# Mutating a minibinder against an Ensifer PRD domain-containing protein

The target is a PRD domain-containing protein from Ensifer.

Target sequence: MGKAVRSRTGIVTPDDFKQIECVFREMVQERHLAFDSDEAVTLAAHLISLFQSGIHDHDALKQIAG

Starting binder sequence: NSEKIERILYGAILIKQAIPLFKNNRSMLEAILEILEDVIEELREMLKEIDEDEEEEKKAIKKALKELEEAYEKVKKKLQ

The two are predicted to dock like this:
């Protein structure tokens, strides 16, 4: 079912969240954080803020937030 | 299934953190609502399949479900 054919029009699509989630999961695993720890919550907020500011590249997100 | 549960719980935390950041962005809140529906359904399905002796994971999923369902209703109300 390919209903989201116009997902490129904004930075706030489900695909955008999936990309941020991928980065978040990798960093949580690399830092050995519990998924619900305060550190993980802070990291999630930081990644979303960076993404909203225009930083969408997977490697750039990891480098700046790391 | 443990890896899949962790992925979904990571996504749930991310979504929960996104809501206050985008409270004034209708288009983003609509996207979050769609993601919440999918994540809530997936967590409910996983809760049915998770073994009783995995109490810590089960408790985490139930907590996340409650928080996401509350967040879902808040976002839905704002979009009306």
């Amino acid at each position: 079912m390919g209903k989201a054919v116009r997902s490129r029009t904004g930075i706030v699509t489900p695909d955008d969240f999936k990309q941020i989630e991928c980065v978040f999961r990798e960093m949580v695993q690399e830092r050995h954080l519990a998924f619900d720890s305060d550190e993980a919550v802070t990291l999630a907020a930081h990644l979303i803020s960076l993404f909203q500011s225009g930083i969408h590249d997977h490697d750039a997100l990891k480098q700046i937030a790391g | 299934n443990s890896e899949k549960i962790e992925r979904i719980l990571y996504g749930a935390i991310l979504i929960k953190q996104a809501i206050p950041l985008f409270k004034n962005n209708r288009s983003m809140l609509e996207a979050i609502l769609e993601i919440l529906e999918d994540v809530i359904e997936e967590l409910r399905e996983m809760l049915k399949e998770i073994d009783e002796d995995e109490e810590e994971e089960k408790k985490a999923i139930k907590k996340a479900l409650k928080e996401l369902e509350e967040a879902y209703e808040k976002v839905k109300k704002k979009l009306q």

All structures and outcomes here are computed rather than measured, with each effect drawn from a comparison of predicted interfaces.

## Round 1: Ala60Gly

Ala60 sits in helix 3 of the starting binder, which has no reliably modelled position on the target. How does the Ala60Gly variant bind by comparison?

It is predicted to bind about as the starting design does, and the mutation is not kept. Removing the methyl group leaves the placement just as uncertain.

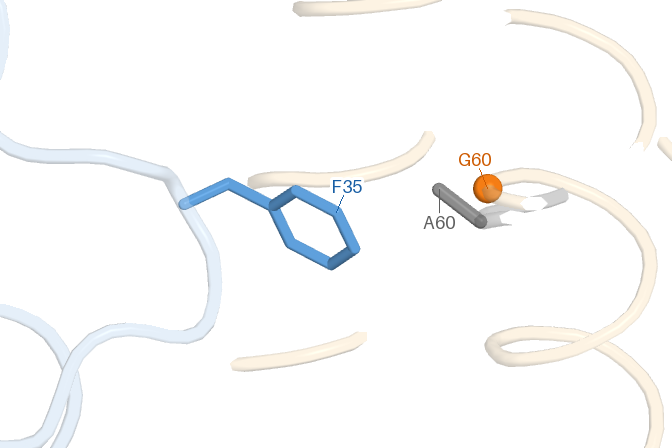
Ala60Gly near target Phe35, with the old side chain in gray, the new one in orange and target residues in blue. Dashes in these pictures mark polar contacts in a single prediction; the text counts only contacts that most of the models share.

## Round 2: Tyr10Asp and Glu34Phe

Binder Tyr10, in helix 1, and Glu34, in helix 2, have no dependable contacts. Does a variant with Tyr10Asp and Glu34Phe retain less affinity than the starting design?

Yes, it is predicted to retain less, and both mutations are dropped. A ring and an acid roughly trade places, but without a settled complex, contacts cannot explain the decline.

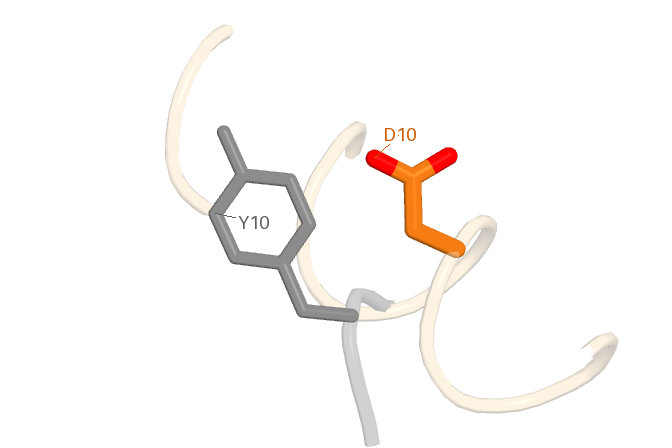
Tyr10Asp, with the old binder laid onto the new pose and no target residue close enough to draw.

## Round 3: Ala18Tyr and Ser27Val

Neither Ala18, in binder helix 1, nor Ser27, in helix 2, has a known partner. Should we expect Ala18Tyr and Ser27Val to boost binding?

No, expect a decline. Both add hydrophobic bulk, yet the binder still finds no definite site, and the starting design stays.

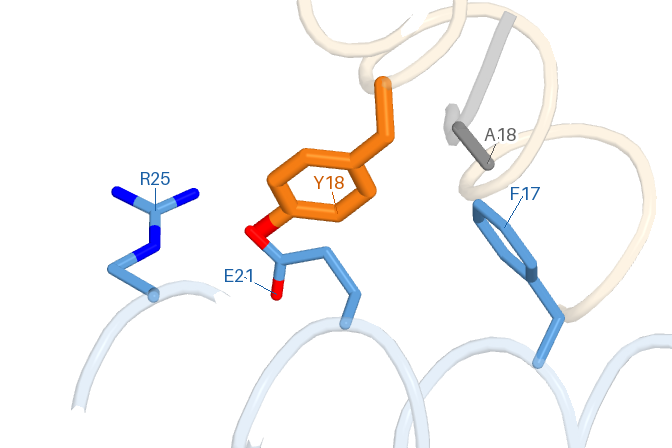
Ala18Tyr near target Phe17, Glu21 and Arg25, with the old binder laid onto the new pose.

## Round 4: Tyr10Val and Gln17Trp

Tyr10 and Gln17 lie along one side of binder helix 1, their contacts unresolved. Would Tyr10Val with Gln17Trp be a gain or a loss?

A predicted loss, so neither is kept. One side chain shrinks and the other grows, and the uncertain placement gives no way to assign blame.

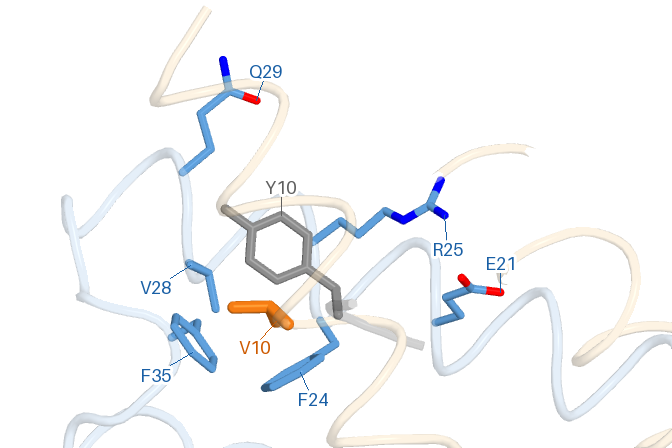
Tyr10Val near target Phe24, Arg25, Val28 and Phe35.

## Round 5: Arg7Asp and Tyr10Lys

Binder Arg7 and Tyr10 are a turn apart in helix 1, with no established contacts. Could Arg7Asp and Tyr10Lys give a tighter hold on the target?

No, the modelled hold is looser, and the pair is discarded. The charges are rearranged, but no trustworthy interface emerges to show why that hurts.

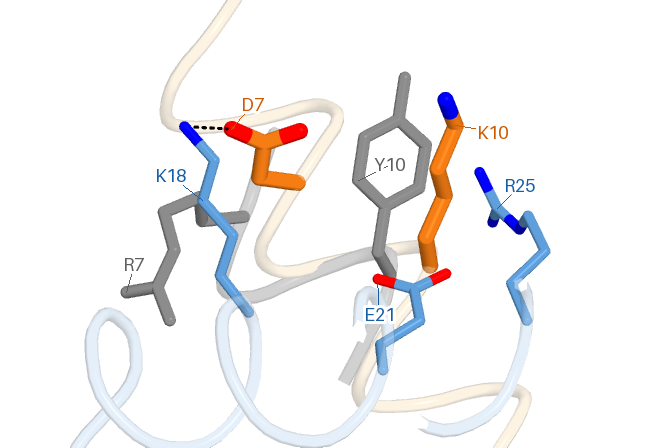
Tyr10Lys and Arg7Asp near target Lys18, Glu21 and Arg25, with the old binder laid onto the new pose.

## Round 6: Arg7Asn, Ile13Leu and Leu14Thr

Arg7, Ile13 and Leu14 all belong to binder helix 1 and lack reliable partners. Does a variant with Arg7Asn, Ile13Leu and Leu14Thr bind more tightly than the starting design?

No, predicted binding is weaker, and the starting design remains. The helix gives up a charge and some hydrophobic surface, but the docking is too doubtful to support an explanation.

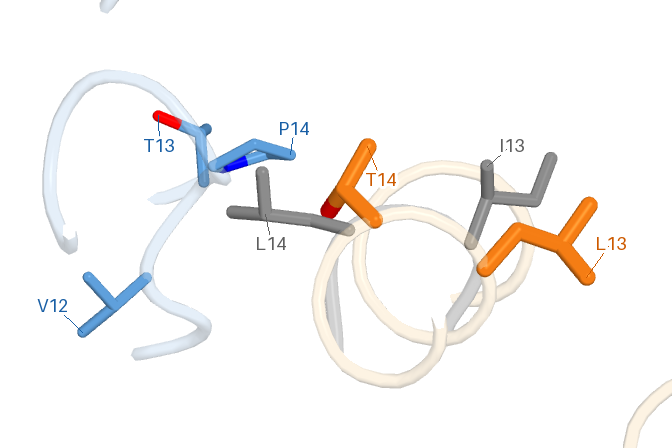
Leu14Thr and Ile13Leu near target Val12, Thr13 and Pro14, with the old binder laid onto the new pose.

## Round 7: Leu9Gly, Ile13Thr and Met28Asn

Leu9 and Ile13, in binder helix 1, and Met28, in helix 2, are hydrophobic residues with no defined contacts. How does a variant with Leu9Gly, Ile13Thr and Met28Asn compare with the starting design?

It is predicted to bind more tightly and becomes the best design so far, now with a well-defined pose. Thr13 rests against target Phe24 and Val41 and hydrogen-bonds to the backbone of Phe35, a residue that Gly9 only grazes. Asn28 lies against target Ile11 and hydrogen-bonds to the backbone of Val12.

Small polar side chains may fix the binder's position by pairing with exposed loop backbone, which the old ones could not do. No mutation can be credited separately.

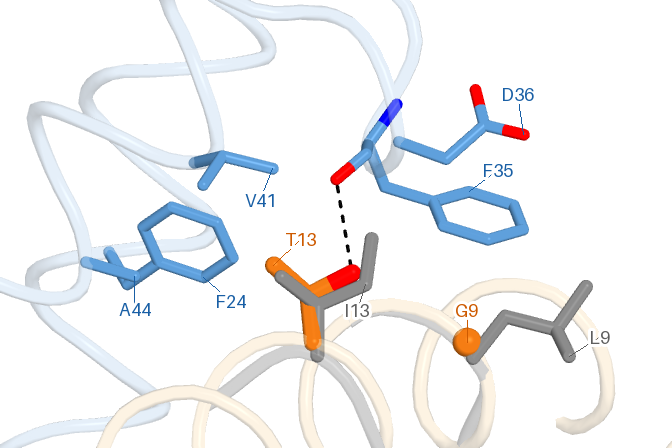
Ile13Thr and Leu9Gly beside target Phe24, Phe35, Asp36 and Val41.

## Round 8: Arg7His and Ala18Ser

In binder helix 1, Arg7 brushes target Glu21, and Ala18 sits against target Phe17. With Arg7His and Ala18Ser, does the binder retain less affinity than the best design so far?

Yes, the prediction is that it retains less, so neither stays. His7 leans on target Arg25, while Ser18 makes only glancing contact with Phe17 and Ile48. Losing a positive charge near Glu21 could be costly, as could placing a hydroxyl beside hydrophobic residues.

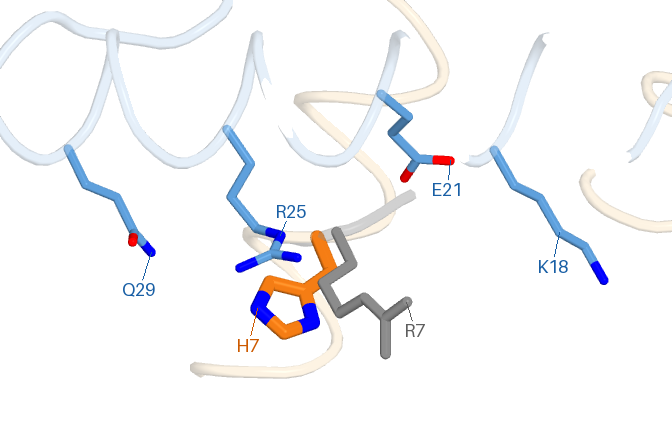
Arg7His near target Lys18, Glu21, Arg25 and Gln29.

## Round 9: Leu14Lys and Ala31Val

Leu14, in binder helix 1, nestles among target Phe17, Ile20, Glu21, Phe24, Ala44 and Ile48. Ala31, in helix 2, just reaches target Val12. Is a boost likely from Leu14Lys and Ala31Val?

No, expect a steep decline, and both are rejected. The variant no longer docks reliably. Burying lysine's charge in a mostly hydrophobic pocket is the likelier cause, although Val31 may contribute.

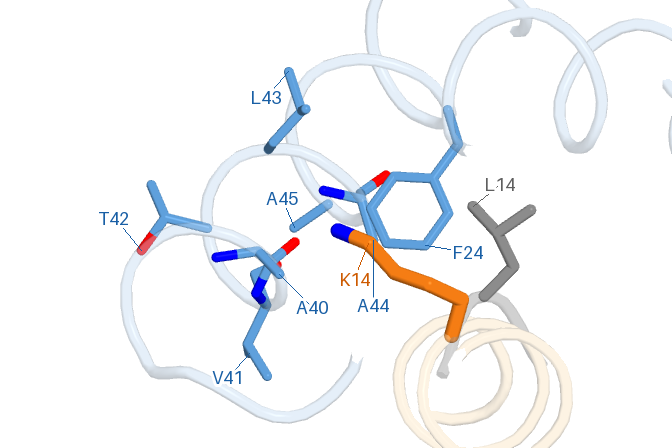
Leu14Lys near target Phe24, Val41 and Ala44, with the variant laid onto the earlier design's pose.

## Round 10: Ala31Gln and Ala64Ile

Binder Ala31 has only its light touch on target Val12, and Ala64, in helix 3, has no consistent contact. Would Ala31Gln and Ala64Ile help or harm binding?

They are predicted to help, and both carry forward. Gln31 reaches target Pro14, and Ile64 skims target Phe35. The longer side chains plausibly extend the interface to loop and helix residues on either flank, though their shares are unknown.

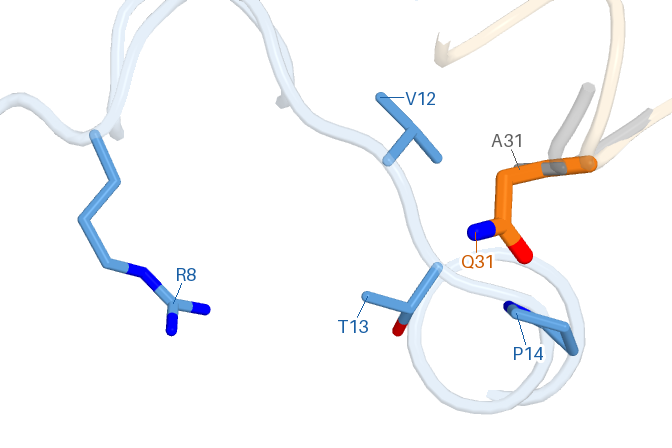
Ala31Gln near target Val12, Thr13 and Pro14.

## Round 11: Tyr10Val and Gly11Lys

In binder helix 1, Tyr10 spreads across target Phe24, Arg25, Val28 and Phe35, while Gly11 scarcely meets Glu21. Could Tyr10Val and Gly11Lys tighten the binder's hold?

Yes, a tighter hold is predicted, and this becomes the best design so far. Val10 keeps only Phe24 and Arg25, Lys11 settles against Glu21, and binder Gln31 gains a hydrogen bond to the target's Val12 backbone.

Lysine may complement the glutamate's charge and steady the helix better than glycine. Tyr10Val was also in the losing variant of round 4, with a different partner and background, so its own effect is unclear.

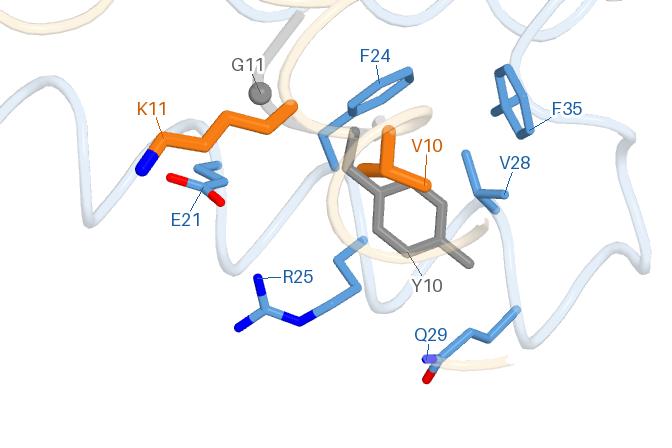
Tyr10Val and Gly11Lys near target Glu21, Phe24, Arg25, Val28 and Phe35.

## Round 12: Ile5Val and Lys58Arg

Ile5, early in binder helix 1, grazes target Phe35, and Lys58, in helix 3, makes no lasting contact. Does a variant with Ile5Val and Lys58Arg bind more tightly than the best design so far?

Yes, it is predicted to bind more tightly, and both are kept. Val5 sits more snugly on Phe35, while Arg58 stays out of the interface. Binder Asn25 loses a hydrogen bond to the target's Gly10 backbone, and Asn28 loses its packing against Val12. The shorter valine may fit the ring better, but these mixed changes only partly explain the gain.

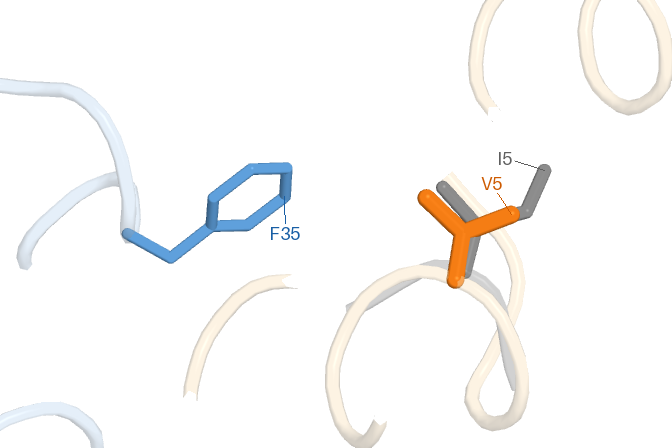
Ile5Val beside target Phe35.

## Round 13: Leu14Glu and Phe22Val

Binder Leu14 fills the pocket between target Phe17, Phe24 and Ile48. Further along helix 1, Phe22 covers target Val12, Ile48 and Gln52. How does binding compare after Leu14Glu and Phe22Val?

It is predicted to be far weaker, with no dependable pose, and both are dropped. Glutamate would bring a charge into the pocket, close to the target's own Glu21, and valine would cover less surface than phenylalanine. Either could undermine the interface.

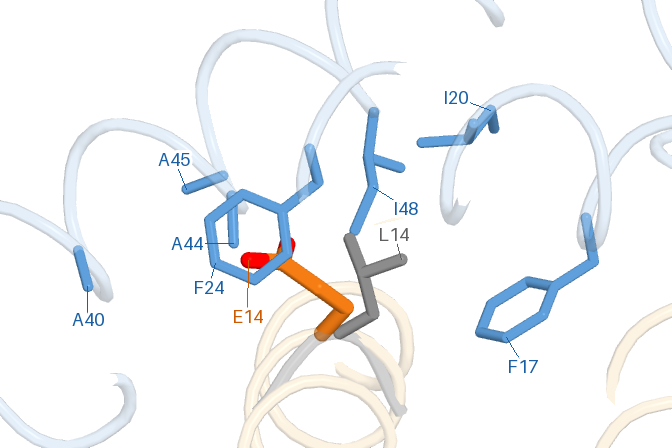
Leu14Glu near target Phe17, Ile20, Phe24, Ala44 and Ile48, with the variant laid onto the earlier design's pose.

## Round 14: Ile15Lys and Gln17His

In binder helix 1, Ile15 leans on target Phe17, and Gln17 lies along target Val41, Ala44 and Ala45. Does a variant with Ile15Lys and Gln17His retain less affinity than the best design so far?

Yes, far less by prediction, and it is set aside. Its placement becomes uncertain. Lysine may be a poor replacement for isoleucine against the aromatic ring, and histidine may fit the shallow, alanine-lined surface less well than flexible glutamine.

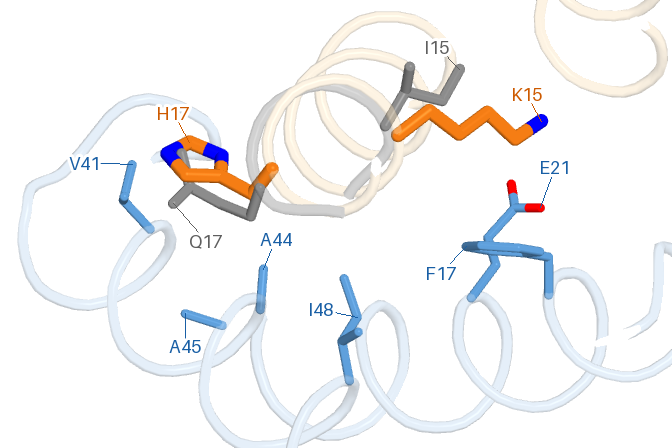
Gln17His and Ile15Lys near target Phe17, Val41, Ala44 and Ala45.

## Round 15: Glu6Ile, Thr13Met and Gln31Phe

Binder Glu6 rests on target Phe35. Thr13 hydrogen-bonds to that residue's backbone and touches Phe24 and Val41. Gln31 lies against target Thr13 and Pro14, now bonding to the backbone of the former. Should we expect a boost from Glu6Ile, Thr13Met and Gln31Phe?

No, expect a large decline, and none is kept. Ile6 hardly reaches Phe35, Met13 touches target Phe24, Asp36 and Val41, and Phe31 adds target Phe17, which binder Ile32 leaves. Both hydrogen bonds disappear, suggesting that extra hydrophobic bulk cannot replace these polar anchors.

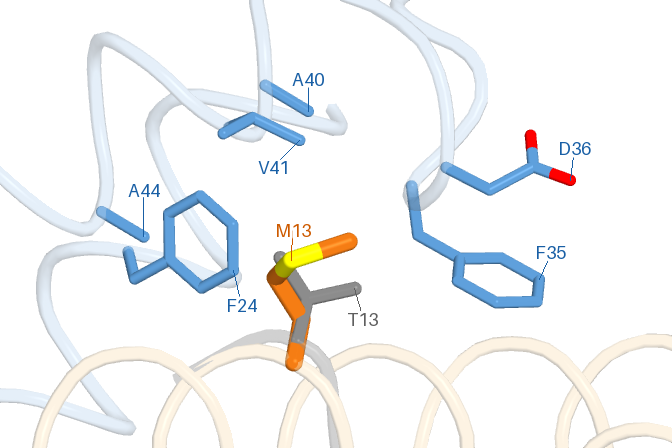
Thr13Met near target Phe24, Phe35, Asp36 and Val41.

## Round 16: Leu14Tyr and Gln17Glu

Binder Leu14 occupies its hydrophobic pocket, and Gln17 lines target Val41, Ala44 and Ala45. Would Leu14Tyr and Gln17Glu be a gain or a loss?

A large predicted loss, so both are rejected. Tyr14 hydrogen-bonds to the target's Phe17 backbone but loses Ala44, and Glu17 loses Ala45. Binder Phe22 replaces Ile15 against Phe17, and Asn28 regains target Val12. The bulky tyrosine may shift the helix, while glutamate puts a charge against nonpolar residues. The new hydrogen bond apparently does not compensate.

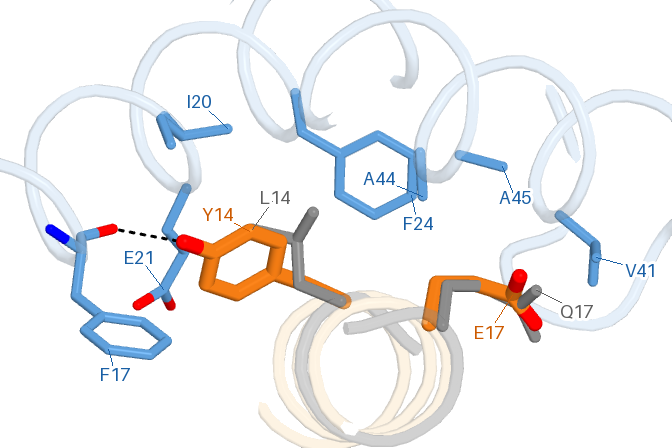
Leu14Tyr and Gln17Glu near target Phe17, Ile20, Phe24, Val41, Ala44 and Ala45.

## Round 17: Gln31His

Gln31, in binder helix 2, touches target Thr13 and Pro14 and hydrogen-bonds to that threonine's backbone. Could Gln31His give a tighter hold?

Yes, the modelled hold is tighter, and His31 carries forward. It keeps the same packing partners, while the hydrogen bond moves to the target's Val12 backbone. The gain belongs to this mutation alone. Histidine probably suits the spot by combining a flat ring with a hydrogen-bonding nitrogen, which the phenylalanine of round 15 lacks.

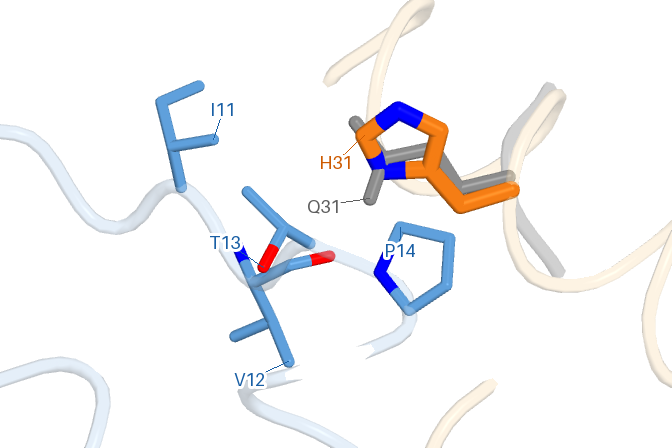
Gln31His beside target Ile11, Val12, Thr13 and Pro14.

## Round 18: Ala18Met and Lys76Met

Ala18, in binder helix 1, lightly touches target Phe17 and Ile48, and Lys76, in helix 3, has no steady partner. Does a variant with Ala18Met and Lys76Met bind more tightly than the best design so far?

No, predicted binding is weaker, and neither is kept. Met18 presses on target Val12, Phe17 and Ile48, while Met76 stays clear. Binder Lys11 picks up target Phe17, and Ile35 reaches Pro14. However, binder Leu21 loses Ala45, Ile32 loses Phe17, and Arg7 loses its backbone hydrogen bond to Arg25. Methionine at 18 may crowd the interface and displace its neighbors.

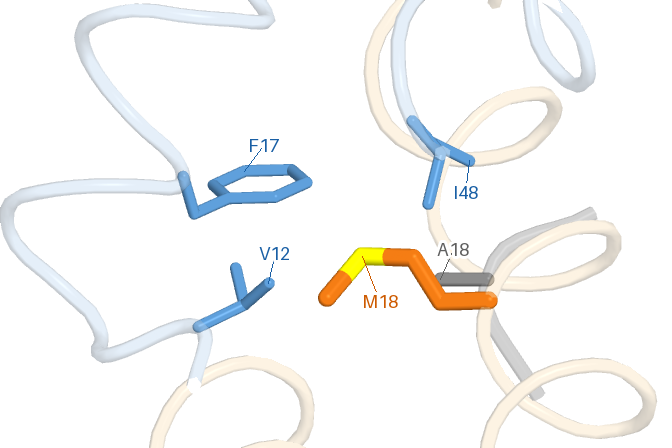
Ala18Met beside target Val12, Phe17 and Ile48.

## What does this target want from a binder?

The best design overall comes from round 17 and is predicted to bind far better than the start, with a confidently modelled interface. It carries Ile5Val, Leu9Gly, Tyr10Val, Gly11Lys, Ile13Thr, Met28Asn, Ala31His, Lys58Arg and Ala64Ile.

Final binder sequence: NSEKVERIGVKATLIKQAIPLFKNNRSNLEHILEILEDVIEELREMLKEIDEDEEEERKAIKKILKELEEAYEKVKKKLQ

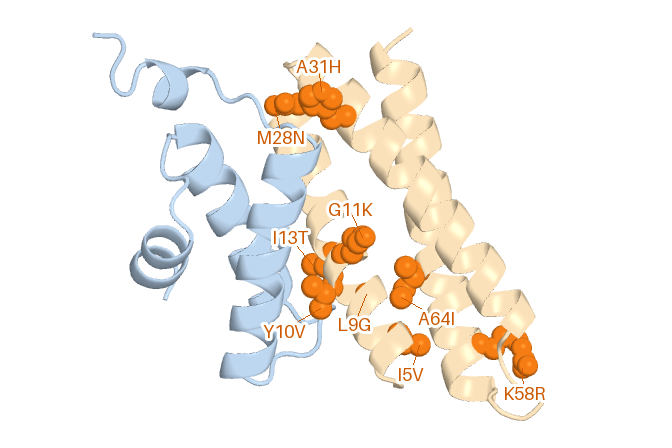
The whole final complex, with the target in pale blue, the binder in pale orange and side chains that differ from the start as orange spheres.

The predictions favor a hydrophobic center on binder helix 1, with Leu14 in the pocket formed by target Phe17, Ile20, Phe24, Ala44 and Ile48. Around it, binder Ile15, Ile32 and Ile35 cover Phe17, Leu21 and Phe22 meet Ile48, and neutral Gln17 follows Val41, Ala44 and Ala45. Binder Val5, Glu6 and Ile64 gather around target Phe35, Val10 meets Phe24 and Arg25, and positive Lys11 faces Glu21.

At the target's loops, they favor polar side chains that bond to backbone: binder Thr13 to Phe35, Asn28 to Gly10 and Val12, and His31 to Val12.

They disfavor charge or a bulky ring at binder position 14, charge at 15 or 17, larger or more polar residues at 18, and hydrophobic replacements for the anchors at 13 and 31. Those mutations all came in combinations, so each warning is an inference.